# Mutating a minibinder against a methyltransferase-family DNA binding domain

The target is a methylated-DNA-[protein]-cysteine S-methyltransferase DNA binding domain-containing protein from Gammaproteobacteria.

Target sequence: MDLSSLKPQAILTTVNSIPEGRLSSYGKIAAAAGLPQNARLVGQVLKHLPKDSQIPWHRVLNAQGNISFPKDSPSYQRQQAALMNEGHPKTLSKSHFLQNIWPS

Starting binder: MTKEEAISEILRKLDEVDLSNNAAVIHIIDELPEDEELKELVAENSGMSEEEFEELLDSWFNEQEDIDYEDAERRHEVNQGIVDMIKRALRQ

Modelled complex:
Amino acid sequence: MDLSSLKPQAILTTVNSIPEGRLSSYGKIAAAAGLPQNARLVGQVLKHLPKDSQIPWHRVLNAQGNISFPKDSPSYQRQQAALMNEGHPKTLSKSHFLQNIWPS
Amino acid sequence: MTKEEAISEILRKLDEVDLSNNAAVIHIIDELPEDEELKELVAENSGMSEEEFEELLDSWFNEQEDIDYEDAERRHEVNQGIVDMIKRALRQ
Repeated sequence: MDLSSLKPQAILTTVNSIPEGRLSSYGKIAAAAGLPQNARLVGQVLKHLPKDSQIPWHRVLNAQGNISFPKDSPSYQRQQAALMNEGHPKTLSKSHFLQNIWPS
Repeated sequence: MTKEEAISEILRKLDEVDLSNNAAVIHIIDELPEDEELKELVAENSGMSEEEFEELLDSWFNEQEDIDYEDAERRHEVNQGIVDMIKRALRQ
């Protein structure tokens, strides 16, 4: 995947705009990036980020407010830890997700 | 891993996955577009171009993202449709 092309860059710019302590979803990011039919592309772009990326991919959840990795995976634990470092509870409730969703 | 082994592994995962668990379903389905031979096989055996298959995956992803988080039955139904199509294509 070429992360320098127009659609990936619009997505990364949008994800980078999520404020610390806030959350978003693949669909919300796609819409905010001007690509409302490309929610799946958001996930693909974030999956291809280099390991040392400063893009706050950990703030992006599915529409249910859940981490989109299997619970037994290292990626799940990394995302959960990153969210906890920003003050989110270990277990995200639907009300917490809805209260903190960006864009609001 | 051979093409046949990759197909068998994906089929096993699709047979075992909890279809109300979007994260698990997405994780398995994302493996297909990254393997060009498998993507081509599924598209061809489903009677569509590779571009049409990518559009189908986009449409499915958008649909499952719009389902109410409490509606596990609807999630299962939507995910069942795409999973059954893929399984049929991989089994020929």

Every structure and binding outcome here comes from computation rather than experiment.

## 1. E65→Y and Y69→K

Binder E65 touches target Y26 and A63, hydrogen-bonding to the latter's backbone. Binder Y69, in a loop, rests against target Q64, K94 and L98. Do E65→Y and Y69→K strengthen binding?

Result: No, predicted binding gets much weaker, and no reliable pose emerges. Either mutation could be responsible. The starting design remains the baseline, which changes only when a candidate beats it.

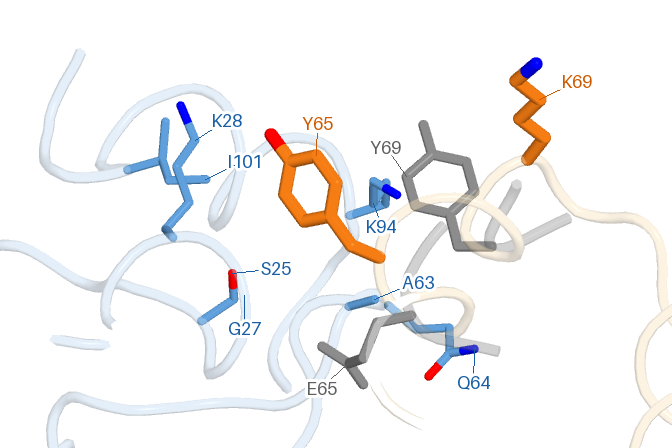
E65→Y and Y69→K near target A63, Q64 and K94, with old side chains gray, new ones orange and target residues blue. Throughout, dashed lines are the polar contacts of just the one model drawn; the description keeps to bonds found in a majority of the models.

## 2. E54→R and F61→N

On binder helix 4, E54 forms a salt bridge with target R40, and F61 lies against target Y26, A39 and R40. Does binding get worse or better with E54→R and F61→N?

Result: Much worse, the prediction says, with no convincing placement. Arginine may repel target R40, and asparagine probably cannot replace the ring's packing.

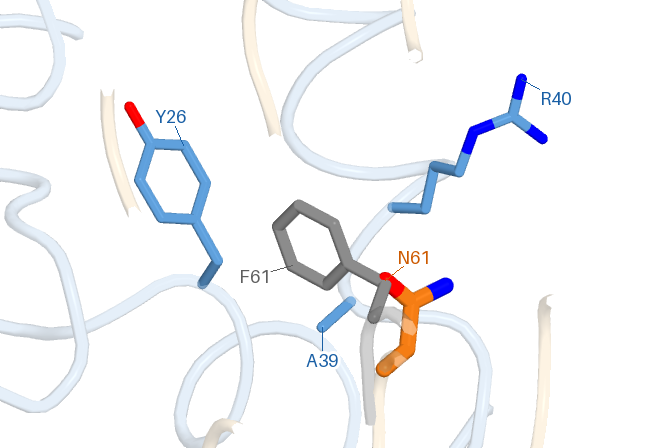
F61→N beside target Y26, A39 and R40.

## 3. E34→Q and L57→F

Consider E34→Q and L57→F. Binder E34, on helix 2, pairs with the charge of target K47, while binder L57 leans on target R40. Do the mutations raise, lower or preserve binding?

Result: They lower predicted binding. F57 still touches target R40, but Q34 has no lasting partner. The lost salt bridge may outweigh new contacts elsewhere with target Q64 and A39, though the bulkier F57 could also hurt.

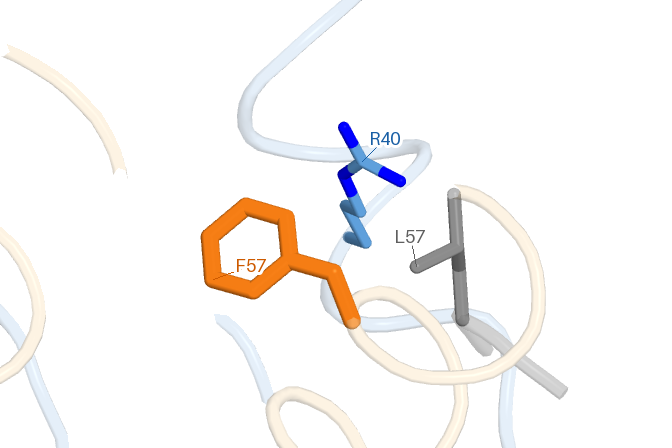
L57→F beside target R40.

## 4. D58→T

Binder D58, on helix 4, also forms a salt bridge with target R40. Should we expect D58→T to boost binding?

Result: No, expect a steep decline, with no dependable pose. This lone mutation suggests that target R40 needs the negative charge here, although branched threonine may also strain the helix.

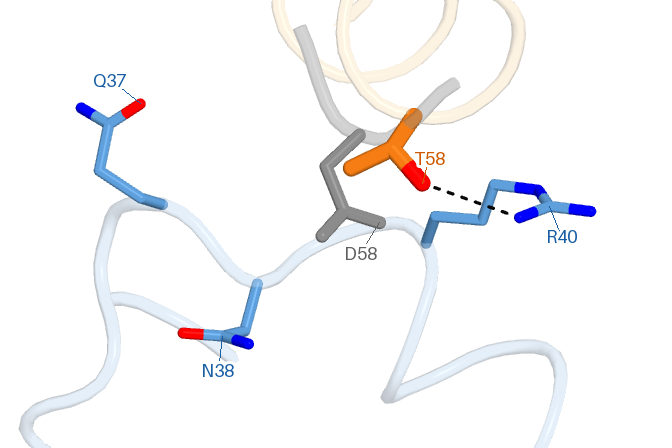
D58→T near target Q37, N38 and R40.

## 5. E34→Y

E34→Y replaces the binder's salt bridge partner for target K47 with an aromatic ring. Is this candidate an improvement over the baseline?

Result: No, it is a predicted step backward. Y34 finds no consistent contact, so the charge pair is apparently surrendered for nothing in return.

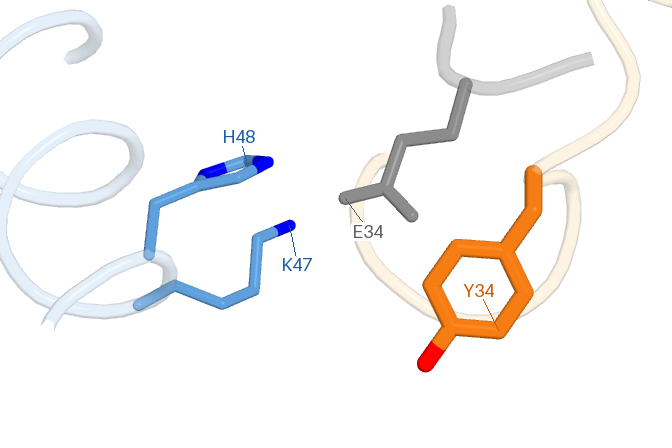
E34→Y near target K47 and H48.

## 6. E34→D and Y69→E

E34→D shortens the acid paired with target K47. Y69→E puts an acid where the binder's ring meets target Q64, K94 and L98. Is binding lost?

Result: No, predicted binding is gained, and both mutations enter the baseline. In a shifted pose, E69 touches target Q64 and hydrogen-bonds to target N66. Binder D30 and I67 gain backbone hydrogen bonds with target K47 and Q64, respectively. These gains plausibly offset the salt bridge missing at D34 and some packing lost elsewhere, but neither mutation can claim sole credit.

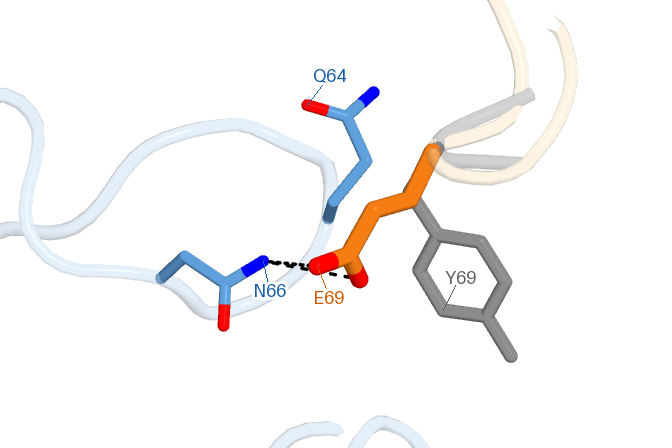
Y69→E near target Q64 and N66, with the old binder laid onto the new pose.

## 7. E31→I and E65→Y

Binder E31, on helix 2, touches target K47. Binder E65 now sits against target N62 and A63, with backbone hydrogen bonds to target A63 and Q64. Do E31→I and E65→Y strengthen binding?

Result: No, modelled binding gets much weaker, and the pose is uncertain. Tyrosine may fit this target loop poorly, though it again arrives with a second mutation.

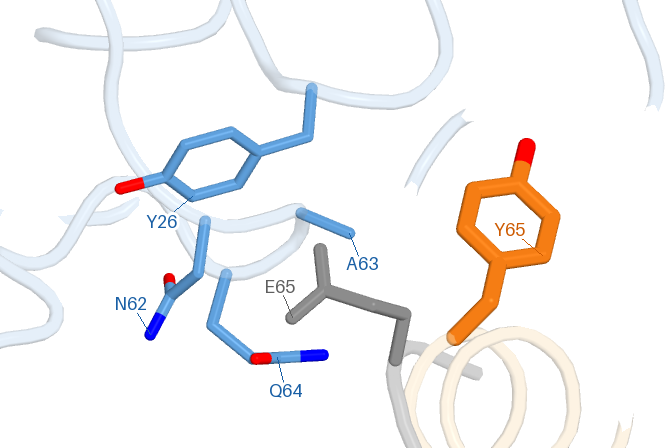
E65→Y overlaid on the earlier pose, near target Y26, N62, A63 and Q64.

## 8. D58→L and F61→Y

Binder D58 pairs with target R40, while binder F61 covers target Y26, A39 and R40. Does binding get worse or better with D58→L and F61→Y?

Result: Far worse in the prediction, which yields no trustworthy pose. Losing the acid could suffice, as D58→T suggests, so the tyrosine's share is unclear.

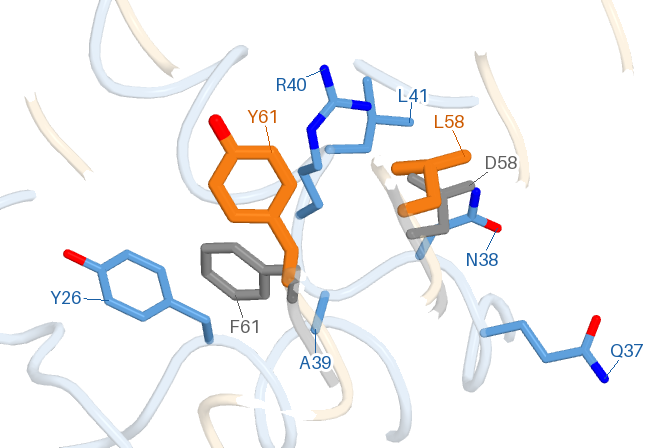
D58→L and F61→Y overlaid on the earlier pose, near target Y26, A39 and R40.

## 9. D34→A and E65→V

Consider D34→A and E65→V. Binder D34 has no stable partner, whereas binder E65 engages the target loop from N62 to Q64. Do the mutations raise, lower or preserve binding?

Result: They sharply lower computed binding, leaving the placement unresolved. V65 is the likelier cause, since its short, nonpolar side chain cannot form hydrogen bonds, but its effect is not isolated.

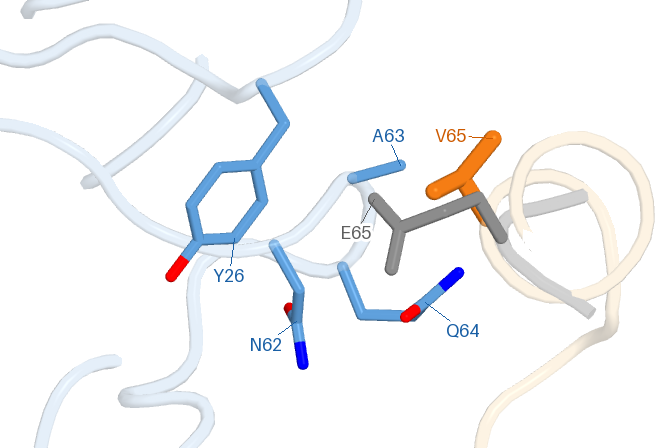
E65→V overlaid on the earlier pose, near target N62, A63 and Q64.

## 10. D30→H and F61→A

Binder D30, on helix 2, has a salt bridge to target R40 and a backbone hydrogen bond with target K47. Binder F61 contacts target Y26, A39 and R40. Should we expect D30→H and F61→A to boost binding?

Result: No, expect a decline. The pose moves, with H30 reaching target Y26, G43, Q44 and K47. A61 retains only target R40, and binder E65 loses target N62 and A63. The new contacts probably fail to repay these losses.

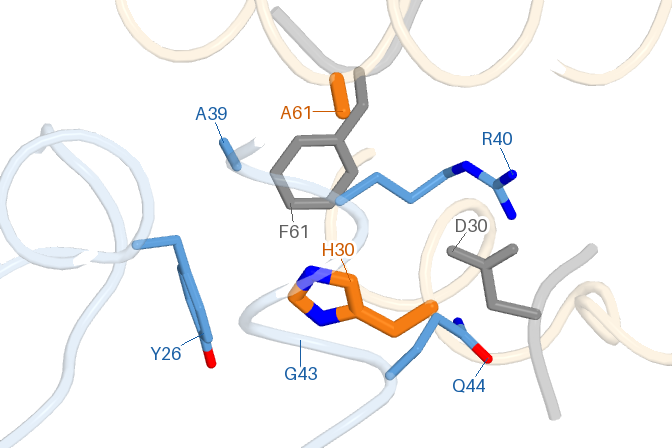
D30→H and F61→A among target Y26, A39, R40, G43 and Q44.

## 11. P33→S

Binder P33, on helix 2, makes no persistent target contact. Is P33→S an improvement over the baseline?

Result: Yes, a large predicted improvement, and it is kept. S33 hydrogen-bonds to target R40, while binder D30 gives up its salt bridge there and its backbone bond with target K47. The new hydroxyl may help, as may freeing the helix from proline.

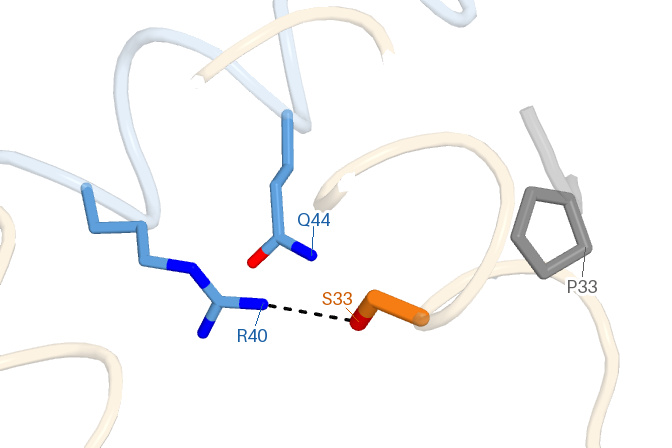
P33→S near target R40 and Q44, with the old binder laid onto the new pose.

## 12. Q64→A and E69→Q

The binder's own Q64, on helix 4, has no regular target contact, while its E69 hydrogen-bonds to target N66. Is binding lost with Q64→A and E69→Q?

Result: Yes, predicted binding declines greatly. A64 stays unengaged, Q69 touches target Q64 without the N66 bond, and binder A23 loses target F69. That bond may favor a charged acceptor, though an indirect effect of A64 remains possible.

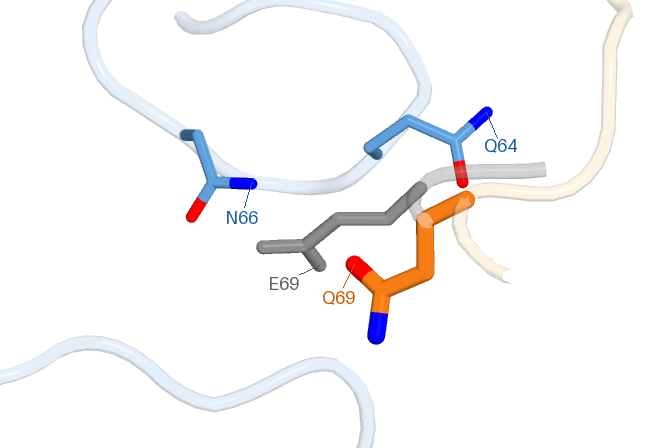
E69→Q beside target Q64 and N66.

## 13. D30→Y and E69→T

Binder D30 now only grazes target K47, and binder E69 bonds to target N66. Do D30→Y and E69→T strengthen binding?

Result: No, modelled binding gets much weaker. Y30 hydrogen-bonds to the backbone of target R40 and meets target G43 and Q44, but T69 only touches target Q64. The pose shifts, adding bonds to target Q37 while binder F61 loses target Y26 and A39. That loss and the missing N66 bond may explain the drop.

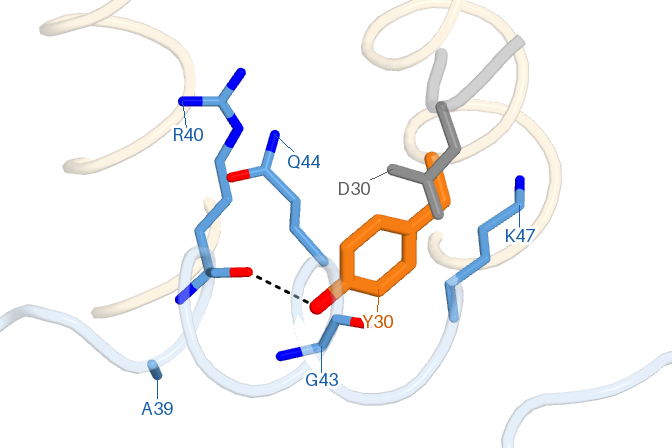
D30→Y near target R40, G43, Q44 and K47.

## 14. F61→Y

F61→Y adds just a hydroxyl to the binder ring nestled against target Y26, A39 and R40. Does binding get worse or better?

Result: Much worse, by prediction. Y61 keeps target A39 and R40 but loses target Y26. This patch seems to accommodate a plain ring better than one with a polar tip.

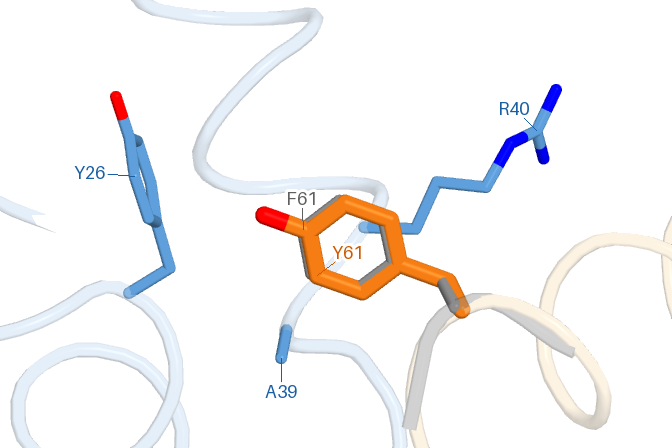
F61→Y beside target Y26, A39 and R40.

## 15. H27→E

Consider H27→E on binder helix 2. H27 touches target P70 in the starting design but has no firm contact in the baseline. Does the mutation raise, lower or preserve binding?

Result: It raises predicted binding and joins the baseline. E27 rests against target P70. The restored packing may help, and negative charge may suit a site containing target R40 and K47.

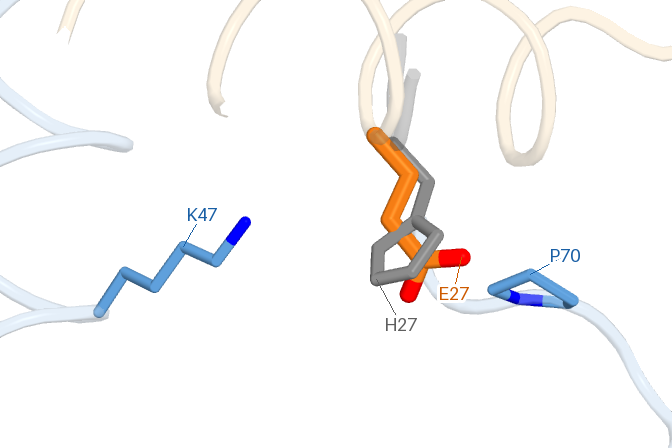
H27→E with target K47 and P70.

## 16. D30→Y and D68→P

In this baseline, binder D30 forms a salt bridge with target K47, and binder loop residue D68 brushes target Q64. Should we expect D30→Y and D68→P to boost binding?

Result: Yes, a boost is predicted, and both are kept. Y30 lies along target R40, G43, Q44 and K47, hydrogen-bonding to the backbone of R40 and Q44. Binder D34 and E54 gain hydrogen bonds with target Q44 and R40, respectively, while binder S33 loses its own. P68 scarcely contacts target Q64 but might stiffen the loop. The contrast with candidate 13 hints that Y30 helps when E69 is retained, although positions 27 and 68 also differ.

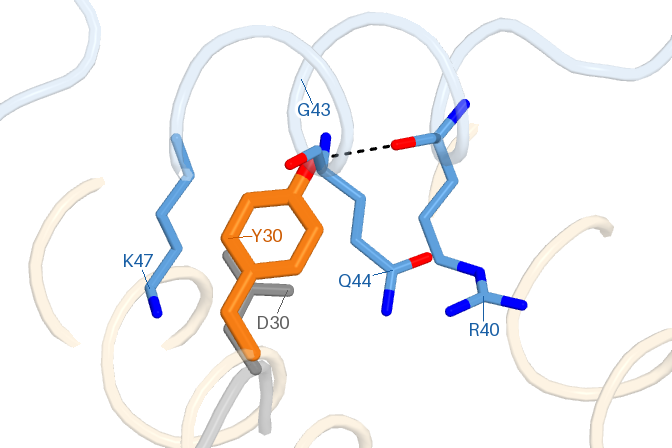
D30→Y against target R40, G43, Q44 and K47.

## What the target wants

Candidate 16 is the best design, with a confidently modelled interface and far better predicted binding than the start. It carries H27→E, D30→Y, P33→S, E34→D, D68→P and Y69→E.

Final binder: MTKEEAISEILRKLDEVDLSNNAAVIEIIYELSDDEELKELVAENSGMSEEEFEELLDSWFNEQEDIPEEDAERRHEVNQGIVDMIKRALRQ

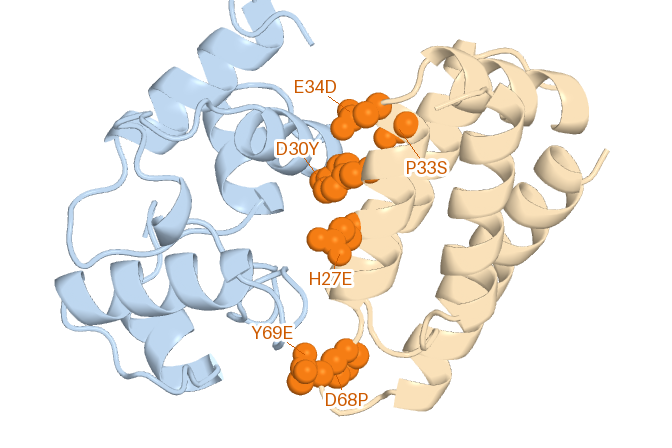
The final complex, with the target pale blue, the binder pale orange and side chains that differ from the start as orange spheres.

The predictions favor surrounding target R40 with acids at binder positions 54 and 58, leucine at 57, and phenylalanine at 61, which also reaches target Y26 and A39. Along the target loop from N62 to N66, they favor hydrogen-bonding glutamates at binder positions 65 and 69.

On binder helix 2, they favor serine over proline at 33 and glutamate at 27, each supported by a lone mutation. Tyrosine at 30, lying over the target's small G43, has support only in combination. An acid suits 34, where the final aspartate pairs with target K47.

The predictions discourage removing the charge at binder position 58 or adding even a hydroxyl to F61. Every candidate replacing binder E65 or E69 also fares far worse, though always alongside another mutation.